# Fitting a minibinder to an Mrr-like domain

The surface this binder covers is mostly helical and hydrophobic, with a few charged side chains and short stretches of loop. It belongs to the restriction system protein Mrr-like N-terminal domain-containing protein of Paenibacillus thiaminolyticus.

Target sequence: MGSMLKLPSNEVTAGMLVMMLYFLKNGLPSKDAYQKLADRLGLSAAQRNARMHRDQRLHWENRVQQAVRLLRDLGYLQPYVPGKNRGYWELSDEARALFDRIASVTA

Starting binder, 65 residues: LEKLLKVLRAVLKYLKENGISDDWVSSLAKFIKFVELVGSPDAFKKYVKKNGFDIEEFKSFVTGN

Structure prediction before any mutation:
Amino acid sequence: MGSMLKLPSNEVTAGMLVMMLYFLKNGLPSKDAYQKLADRLGLSAAQRNARMHRDQRLHWENRVQQAVRLLRDLGYLQPYVPGKNRGYWELSDEARALFDRIASVTA
Amino acid sequence: LEKLLKVLRAVLKYLKENGISDDWVSSLAKFIKFVELVGSPDAFKKYVKKNGFDIEEFKSFVTGN
Repeated sequence: MGSMLKLPSNEVTAGMLVMMLYFLKNGLPSKDAYQKLADRLGLSAAQRNARMHRDQRLHWENRVQQAVRLLRDLGYLQPYVPGKNRGYWELSDEARALFDRIASVTA
Repeated sequence: LEKLLKVLRAVLKYLKENGISDDWVSSLAKFIKFVELVGSPDAFKKYVKKNGFDIEEFKSFVTGN
């Protein structure tokens, strides 16, 4: 079992991502998201750089992609639209409205 | 909504287990309470009035700024 390095779960990663996207109003390029999420969740260099077995992809990038899929399945991210939002993640209108409702009361 | 709460609670547990920041944990716990109450406007307003919430502090924890 190749679990020598423990990464945050899909749920932890998704929860951090959805909050981050709310405050980054113009969405977030996936390249930037990998770095920012790792920073906020306190990943070590070993965690950030571990590669999937026999694959050049980083384990962390795969984990973030699974978190994105989870959020899209829940309706919290804009759907993937080929030719328009490749490599770019943004909250759905529903998710943004929910966070806005909370923010408006606390402001 | 319950599924959003599930992922947010997972972040809270992660921060506690990894000892990241007591202030971040406190801020996120309040935010989670607000999400729990969003469907109950009167309860939501009462909670905010009684407990307060610093949205800019929360933003800084989330974004790292």

Nothing here is measured: every structure and outcome is a computer prediction. Each variant makes one or two swaps in the working design, the best binder so far, and replaces it only if it ranks higher.

## The helical contact face

True or false: V11A would boost the binder's affinity. False; predicted affinity stays level. Valine in the binder's first helix touches target V12, G15, M16 and M19, while alanine reaches only G15. New contacts elsewhere, including binder V7 against target A14, may compensate.

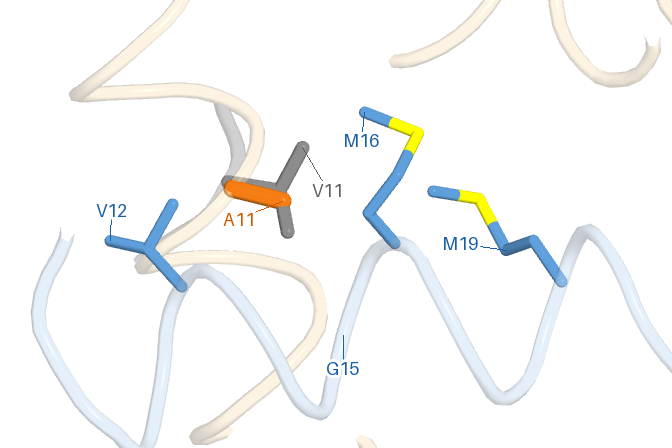
V11A beside target V12, G15, M16 and M19, with the old side chain gray, the new one orange and target residues blue. These views use one predicted model apiece and draw its polar contacts as dashes; the text follows the consensus of the predictions, so the two can differ.

Would F31D hurt how the binder sticks? Yes, it's predicted to hurt badly. Phenylalanine in the second helix rests against target F99 and I102, whereas aspartate finds no lasting partner. The likely cost is both lost packing and a charge placed against a greasy patch.

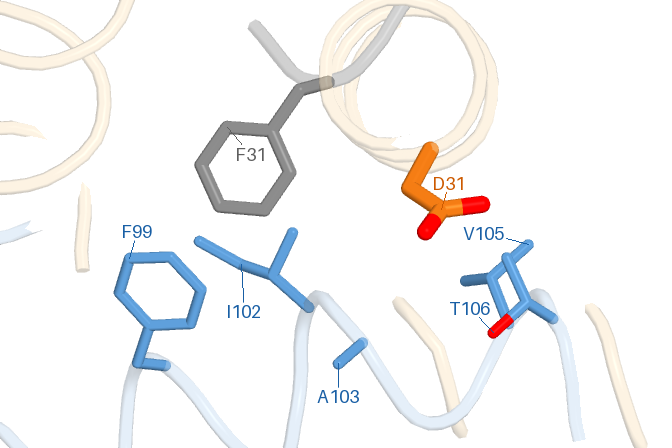
F31D with target F99, I102 and their neighbors.

Does the F58M variant outperform the working design? No, they perform alike in the model. Methionine in the fourth helix keeps the ring's contact with target F23 but loses M19, while binder T63 picks up target L24.

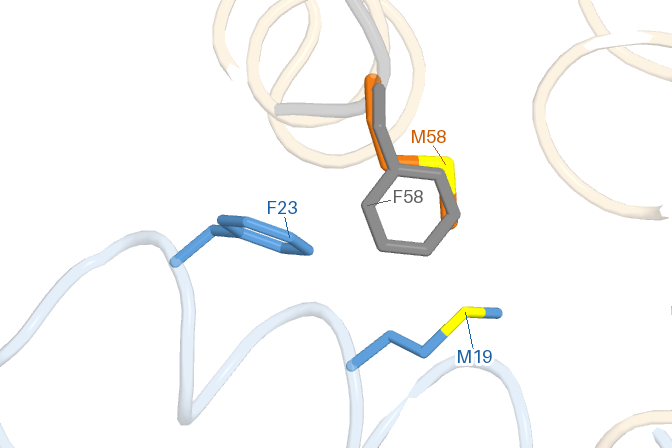
F58M with target M19 and F23.

True or false: L4I would raise affinity. False; computed affinity holds steady. Isoleucine in the first helix retains target Y76 and L98 and adds V18, but binder F34 slips off target T106.

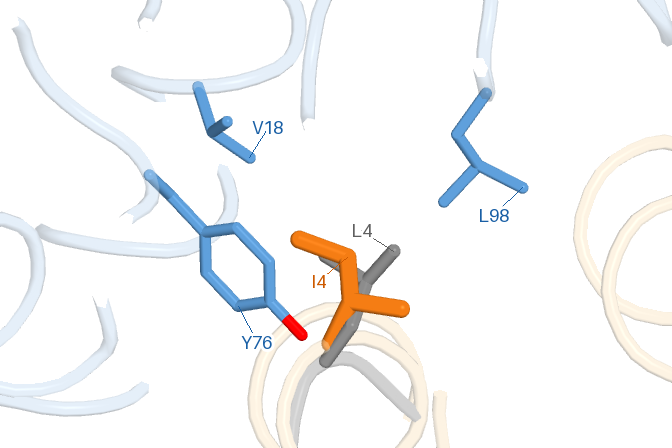
L4I with target V18, Y76 and L98.

Would F34V weaken the binder's hold? No, little effect is expected. The smaller side chain in the second helix keeps target T106 and gives up I102. Binder V38 now meets I102, perhaps covering the loss.

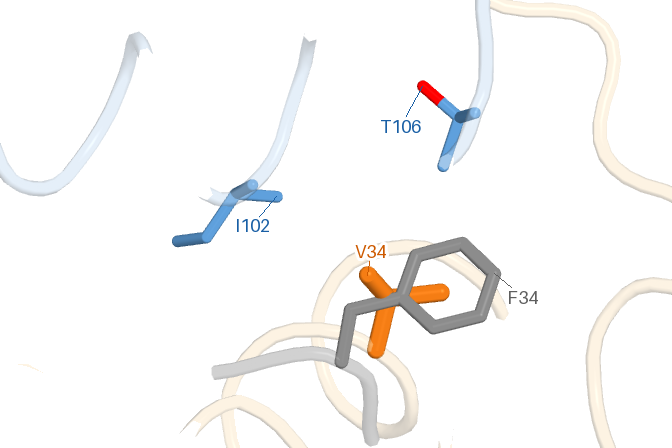
F34V with target I102 and T106.

Does V7I bind better than the working design? No, the two are predicted to be comparable. The extra carbon in the first helix adds target A14 to the contacts with E11 and G15, without evident benefit.

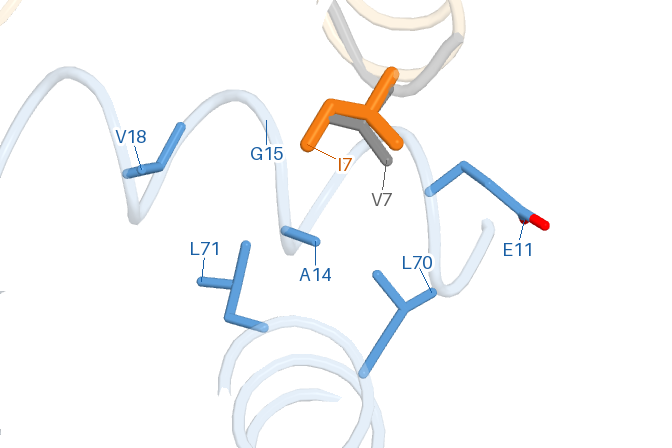
V7I with target E11, A14, G15 and nearby residues.

## Around the first helix and beyond

True or false: I20F would strengthen binding. True, predicted affinity goes up, and F20 joins the working design. Isoleucine in this binder loop only grazes target R40 and L41, whereas phenylalanine settles against L41. The longer, broader side chain probably spans a gap to that hydrophobic partner.

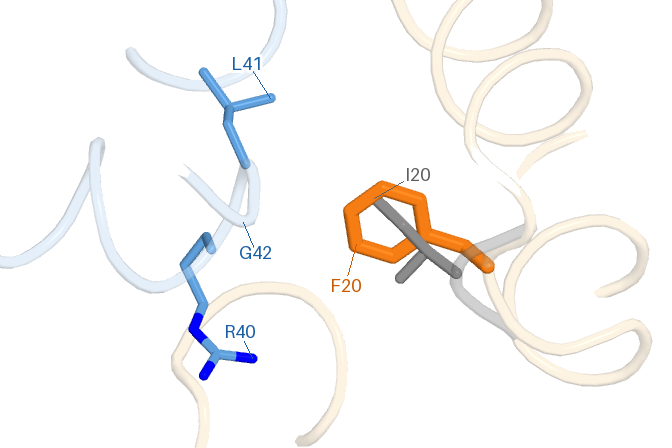
I20F with target R40, L41 and G42.

Would K3L together with V11A hurt binding? No, the model shows no real effect. Leucine touches target L74 as lysine does, and alanine again keeps only target G15. Binder L4 and V7 gain target V18 and A14, respectively, possibly offsetting the lost contacts.

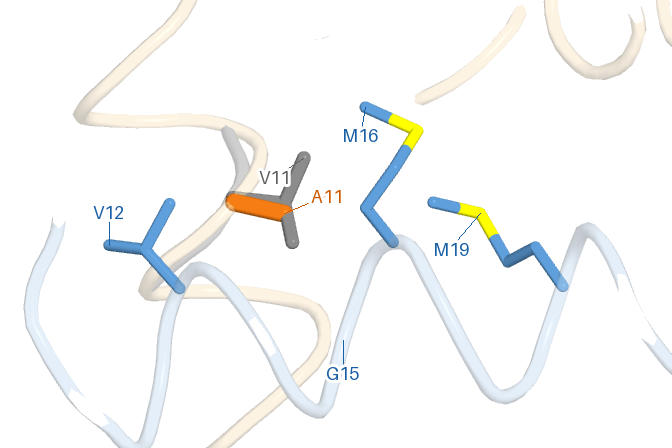
V11A with target V12, G15, M16 and M19.

Does the K45R variant outperform the working design? No, their computed binding is similar. The swap preserves a positive charge in the third helix, and neither side chain makes lasting contact with the target.

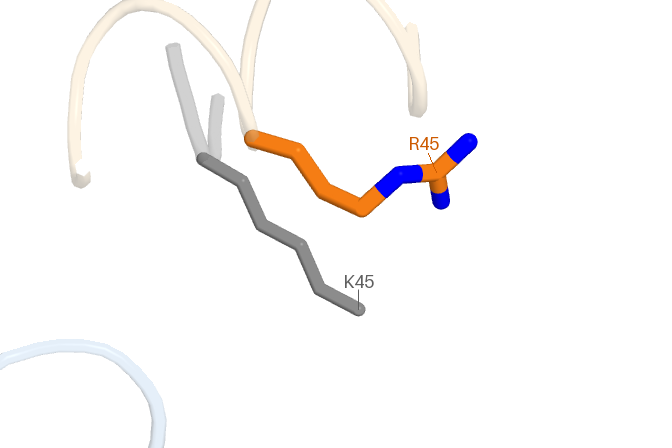
K45R, with no target residue close enough to draw.

True or false: L1T with K3E would boost affinity. True, modelled affinity rises, and both swaps are carried forward. At the binder's tip, leucine against target L98 gives way to threonine brushing Y76, while position 3 stays on target L74. These contacts don't explain the gain, and neither swap can be credited alone.

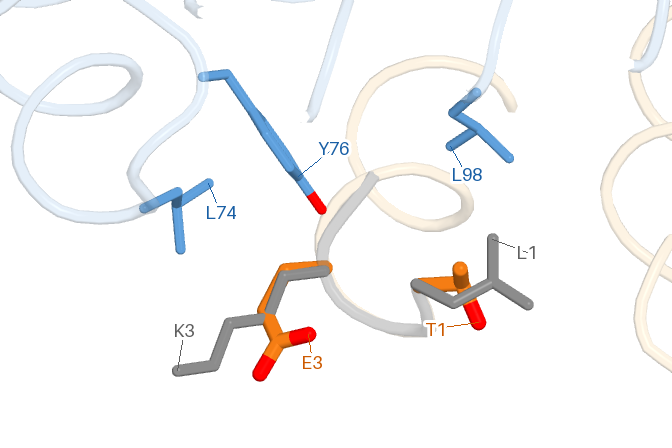
L1T and K3E with target L74, Y76 and L98.

## The binder's later helices and loops

Would K45R hurt this updated working design? No, again no real effect is predicted. Arginine, like lysine, has no steady partner. Elsewhere, binder V11 regains target M16, and binder V38 loses a backbone hydrogen bond to target R101.

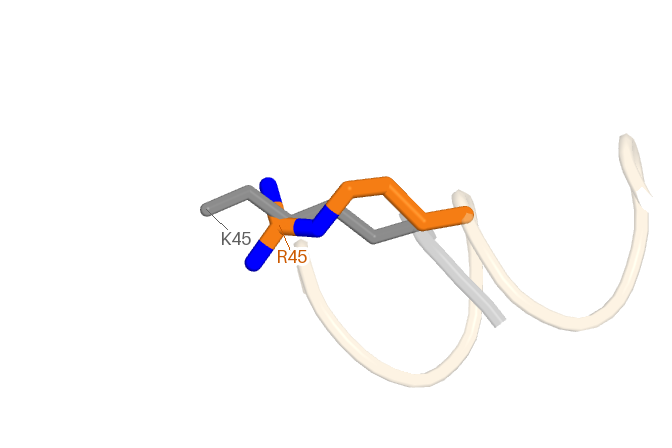
K45R, without any target residue near enough to show.

Does the variant with F58W and G64W bind better? No, it is predicted to underperform by a wide margin. Binder W58 keeps target M19 and F23 and adds F99, while W64 lies against target R40, which glycine hardly reaches. Binder V62 loses target M16 but gains a backbone hydrogen bond to R40. The added bulk may disturb the fit, though the contacts don't establish that or single out either swap.

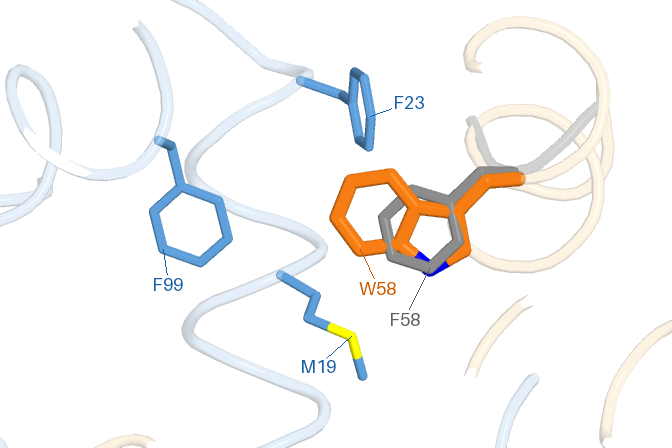
F58W with target M19, F23 and F99.

True or false: F53N would increase affinity. False; expected affinity is about the same. Asparagine in this binder loop preserves the ring's contact with target T106 and adds hydrogen bonds to its side chain and backbone. Such bonds may do little more than replace bonds to water.

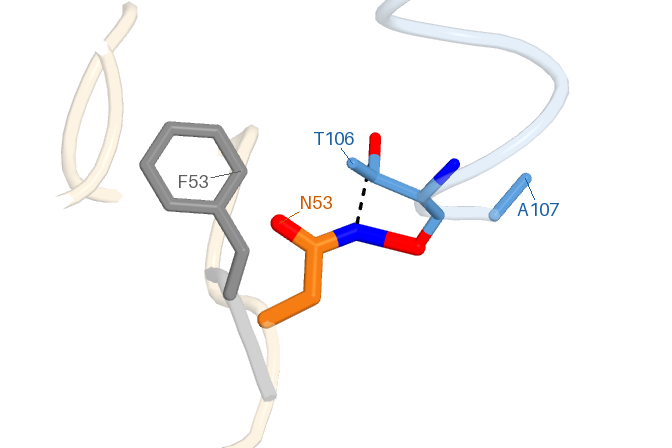
F53N with target T106 and A107.

Would F44I loosen the binder's grip? No, it's actually predicted to help, and I44 enters the working design. Phenylalanine in the third helix touches target I102 and V105, and isoleucine keeps only V105. However, binder K45 now reaches target V105, binder V48 meets target T106, and binder V38 trades target R101 for I102. The smaller side chain may let the whole helix sit closer.

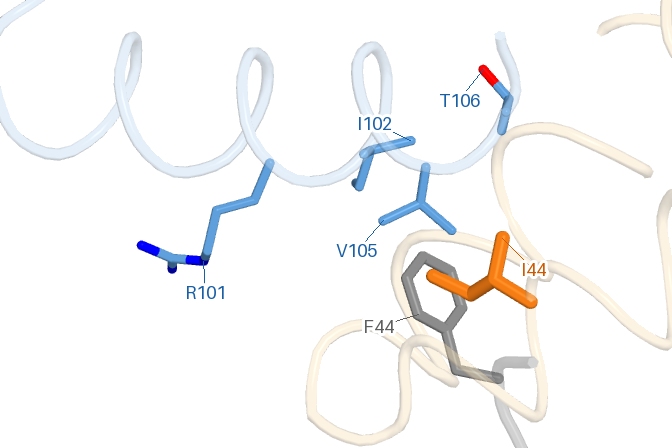
F44I with target R101, I102, V105 and T106.

## Around the rim of the interface

Does E3K with F34L outperform the working design? No, they are modelled as roughly equal. Binder position 3 stays on target L74 with either charge, and leucine at 34 keeps target I102 but loses T106. This hints that glutamate at 3 is not essential, although the paired swap could mask an effect.

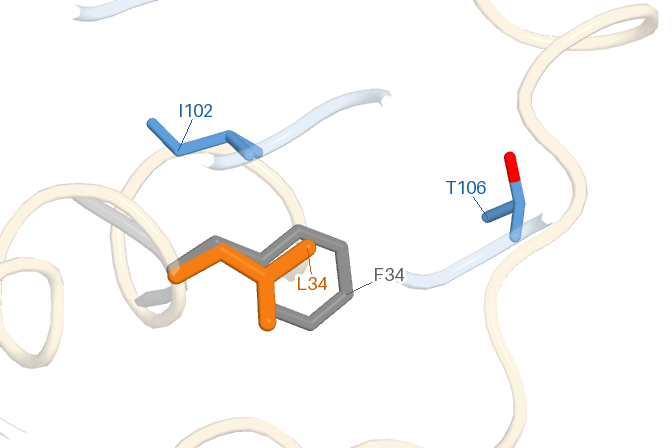
F34L with target I102 and T106.

True or false: V7L would improve affinity. False; the prediction stays level. Leucine in the first helix holds on to target E11 and exchanges G15 for A14, apparently an even trade.

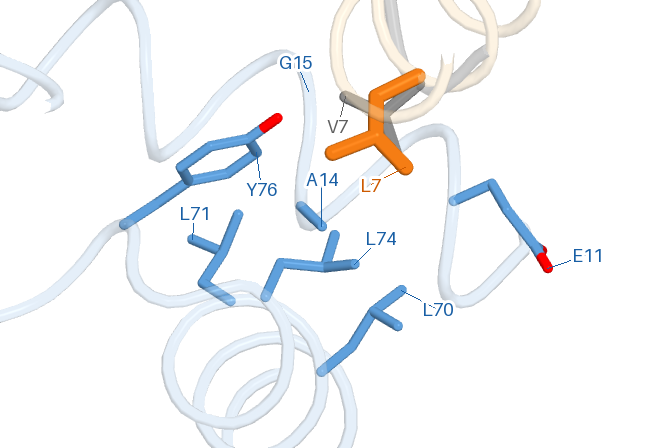
V7L with target E11, A14, G15 and surrounding residues.

Would G64K hurt how the binder sticks? No, it's expected to make little difference. Glycine near the binder's end only skims target R40, while lysine lies against it and forms a backbone hydrogen bond. Bringing two positive charges together may cancel that benefit.

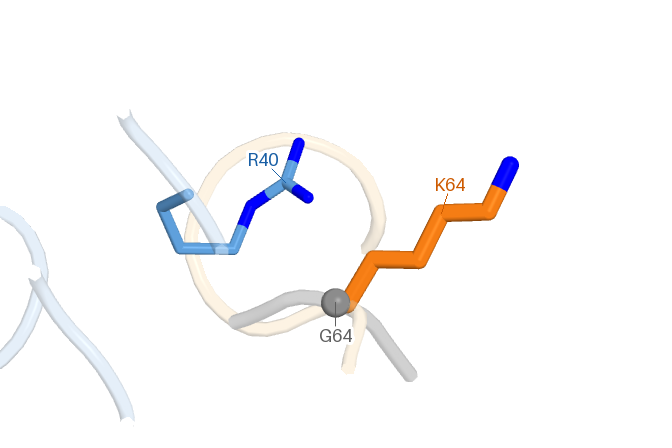
G64K with target R40.

Does the I55R variant beat the working design? No, predicted binding is much the same. Isoleucine in the fourth helix by now only grazes target F23 and T106, and arginine is just as loosely placed near target A103 and A107. Binder F53 loses target T106 without apparent cost.

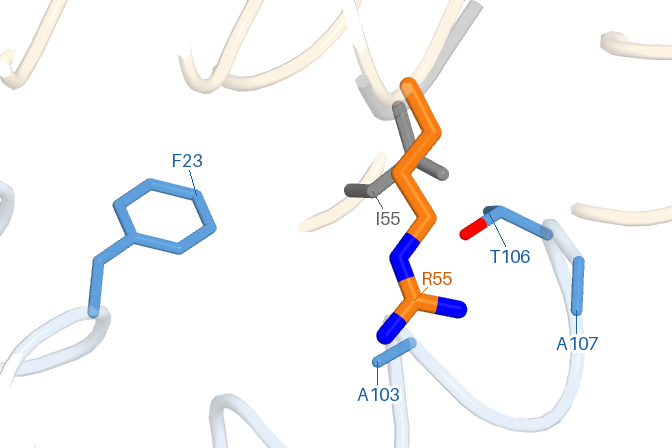
I55R with target F23, A103, T106 and A107.

## The whole interface

The best design carries L1T, K3E, I20F and F44I. It ranks far above the start in predicted binding, and its interface is modelled with confidence.

Final sequence: TEELLKVLRAVLKYLKENGFSDDWVSSLAKFIKFVELVGSPDAIKKYVKKNGFDIEEFKSFVTGN

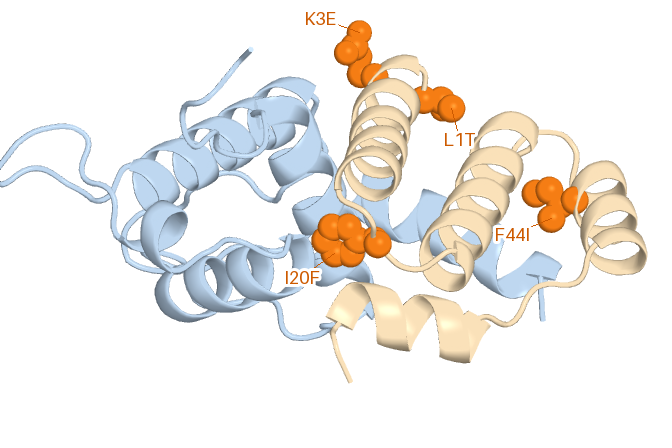
The final complex, with the target pale blue, the binder pale orange and the side chains that differ from the start as orange spheres.

What does this target want from a binder? The predictions favor a broad hydrophobic face with side chains sized to fit. Binder F31 supplies a large nonpolar group against target F99 and I102. An aromatic ring at binder position 20 suits target L41, while the more compact isoleucine at 44 suits target V105. Threonine at 1 and glutamate at 3 are favored as a pair, for reasons the contacts leave unclear.

Binder L8, W24, L28 and V62 cover the target patch around M16 and M19, and binder Y14 both packs against target L41 and hydrogen bonds to its backbone. No variant changes these residues, so their importance is inferred from the modelled structure alone. Binder positions 4, 7, 11 and 34 tolerate the other nonpolar side chains tried, 58 accepts methionine, and 53, 55 and 64 accept polar or charged ones.

The predictions argue against aspartate at 31 and against tryptophans at 58 and 64 together. They also caution against judging a swap by its own contacts: extra contacts often bring no gain, while a smaller side chain can come with better packing by its neighbors.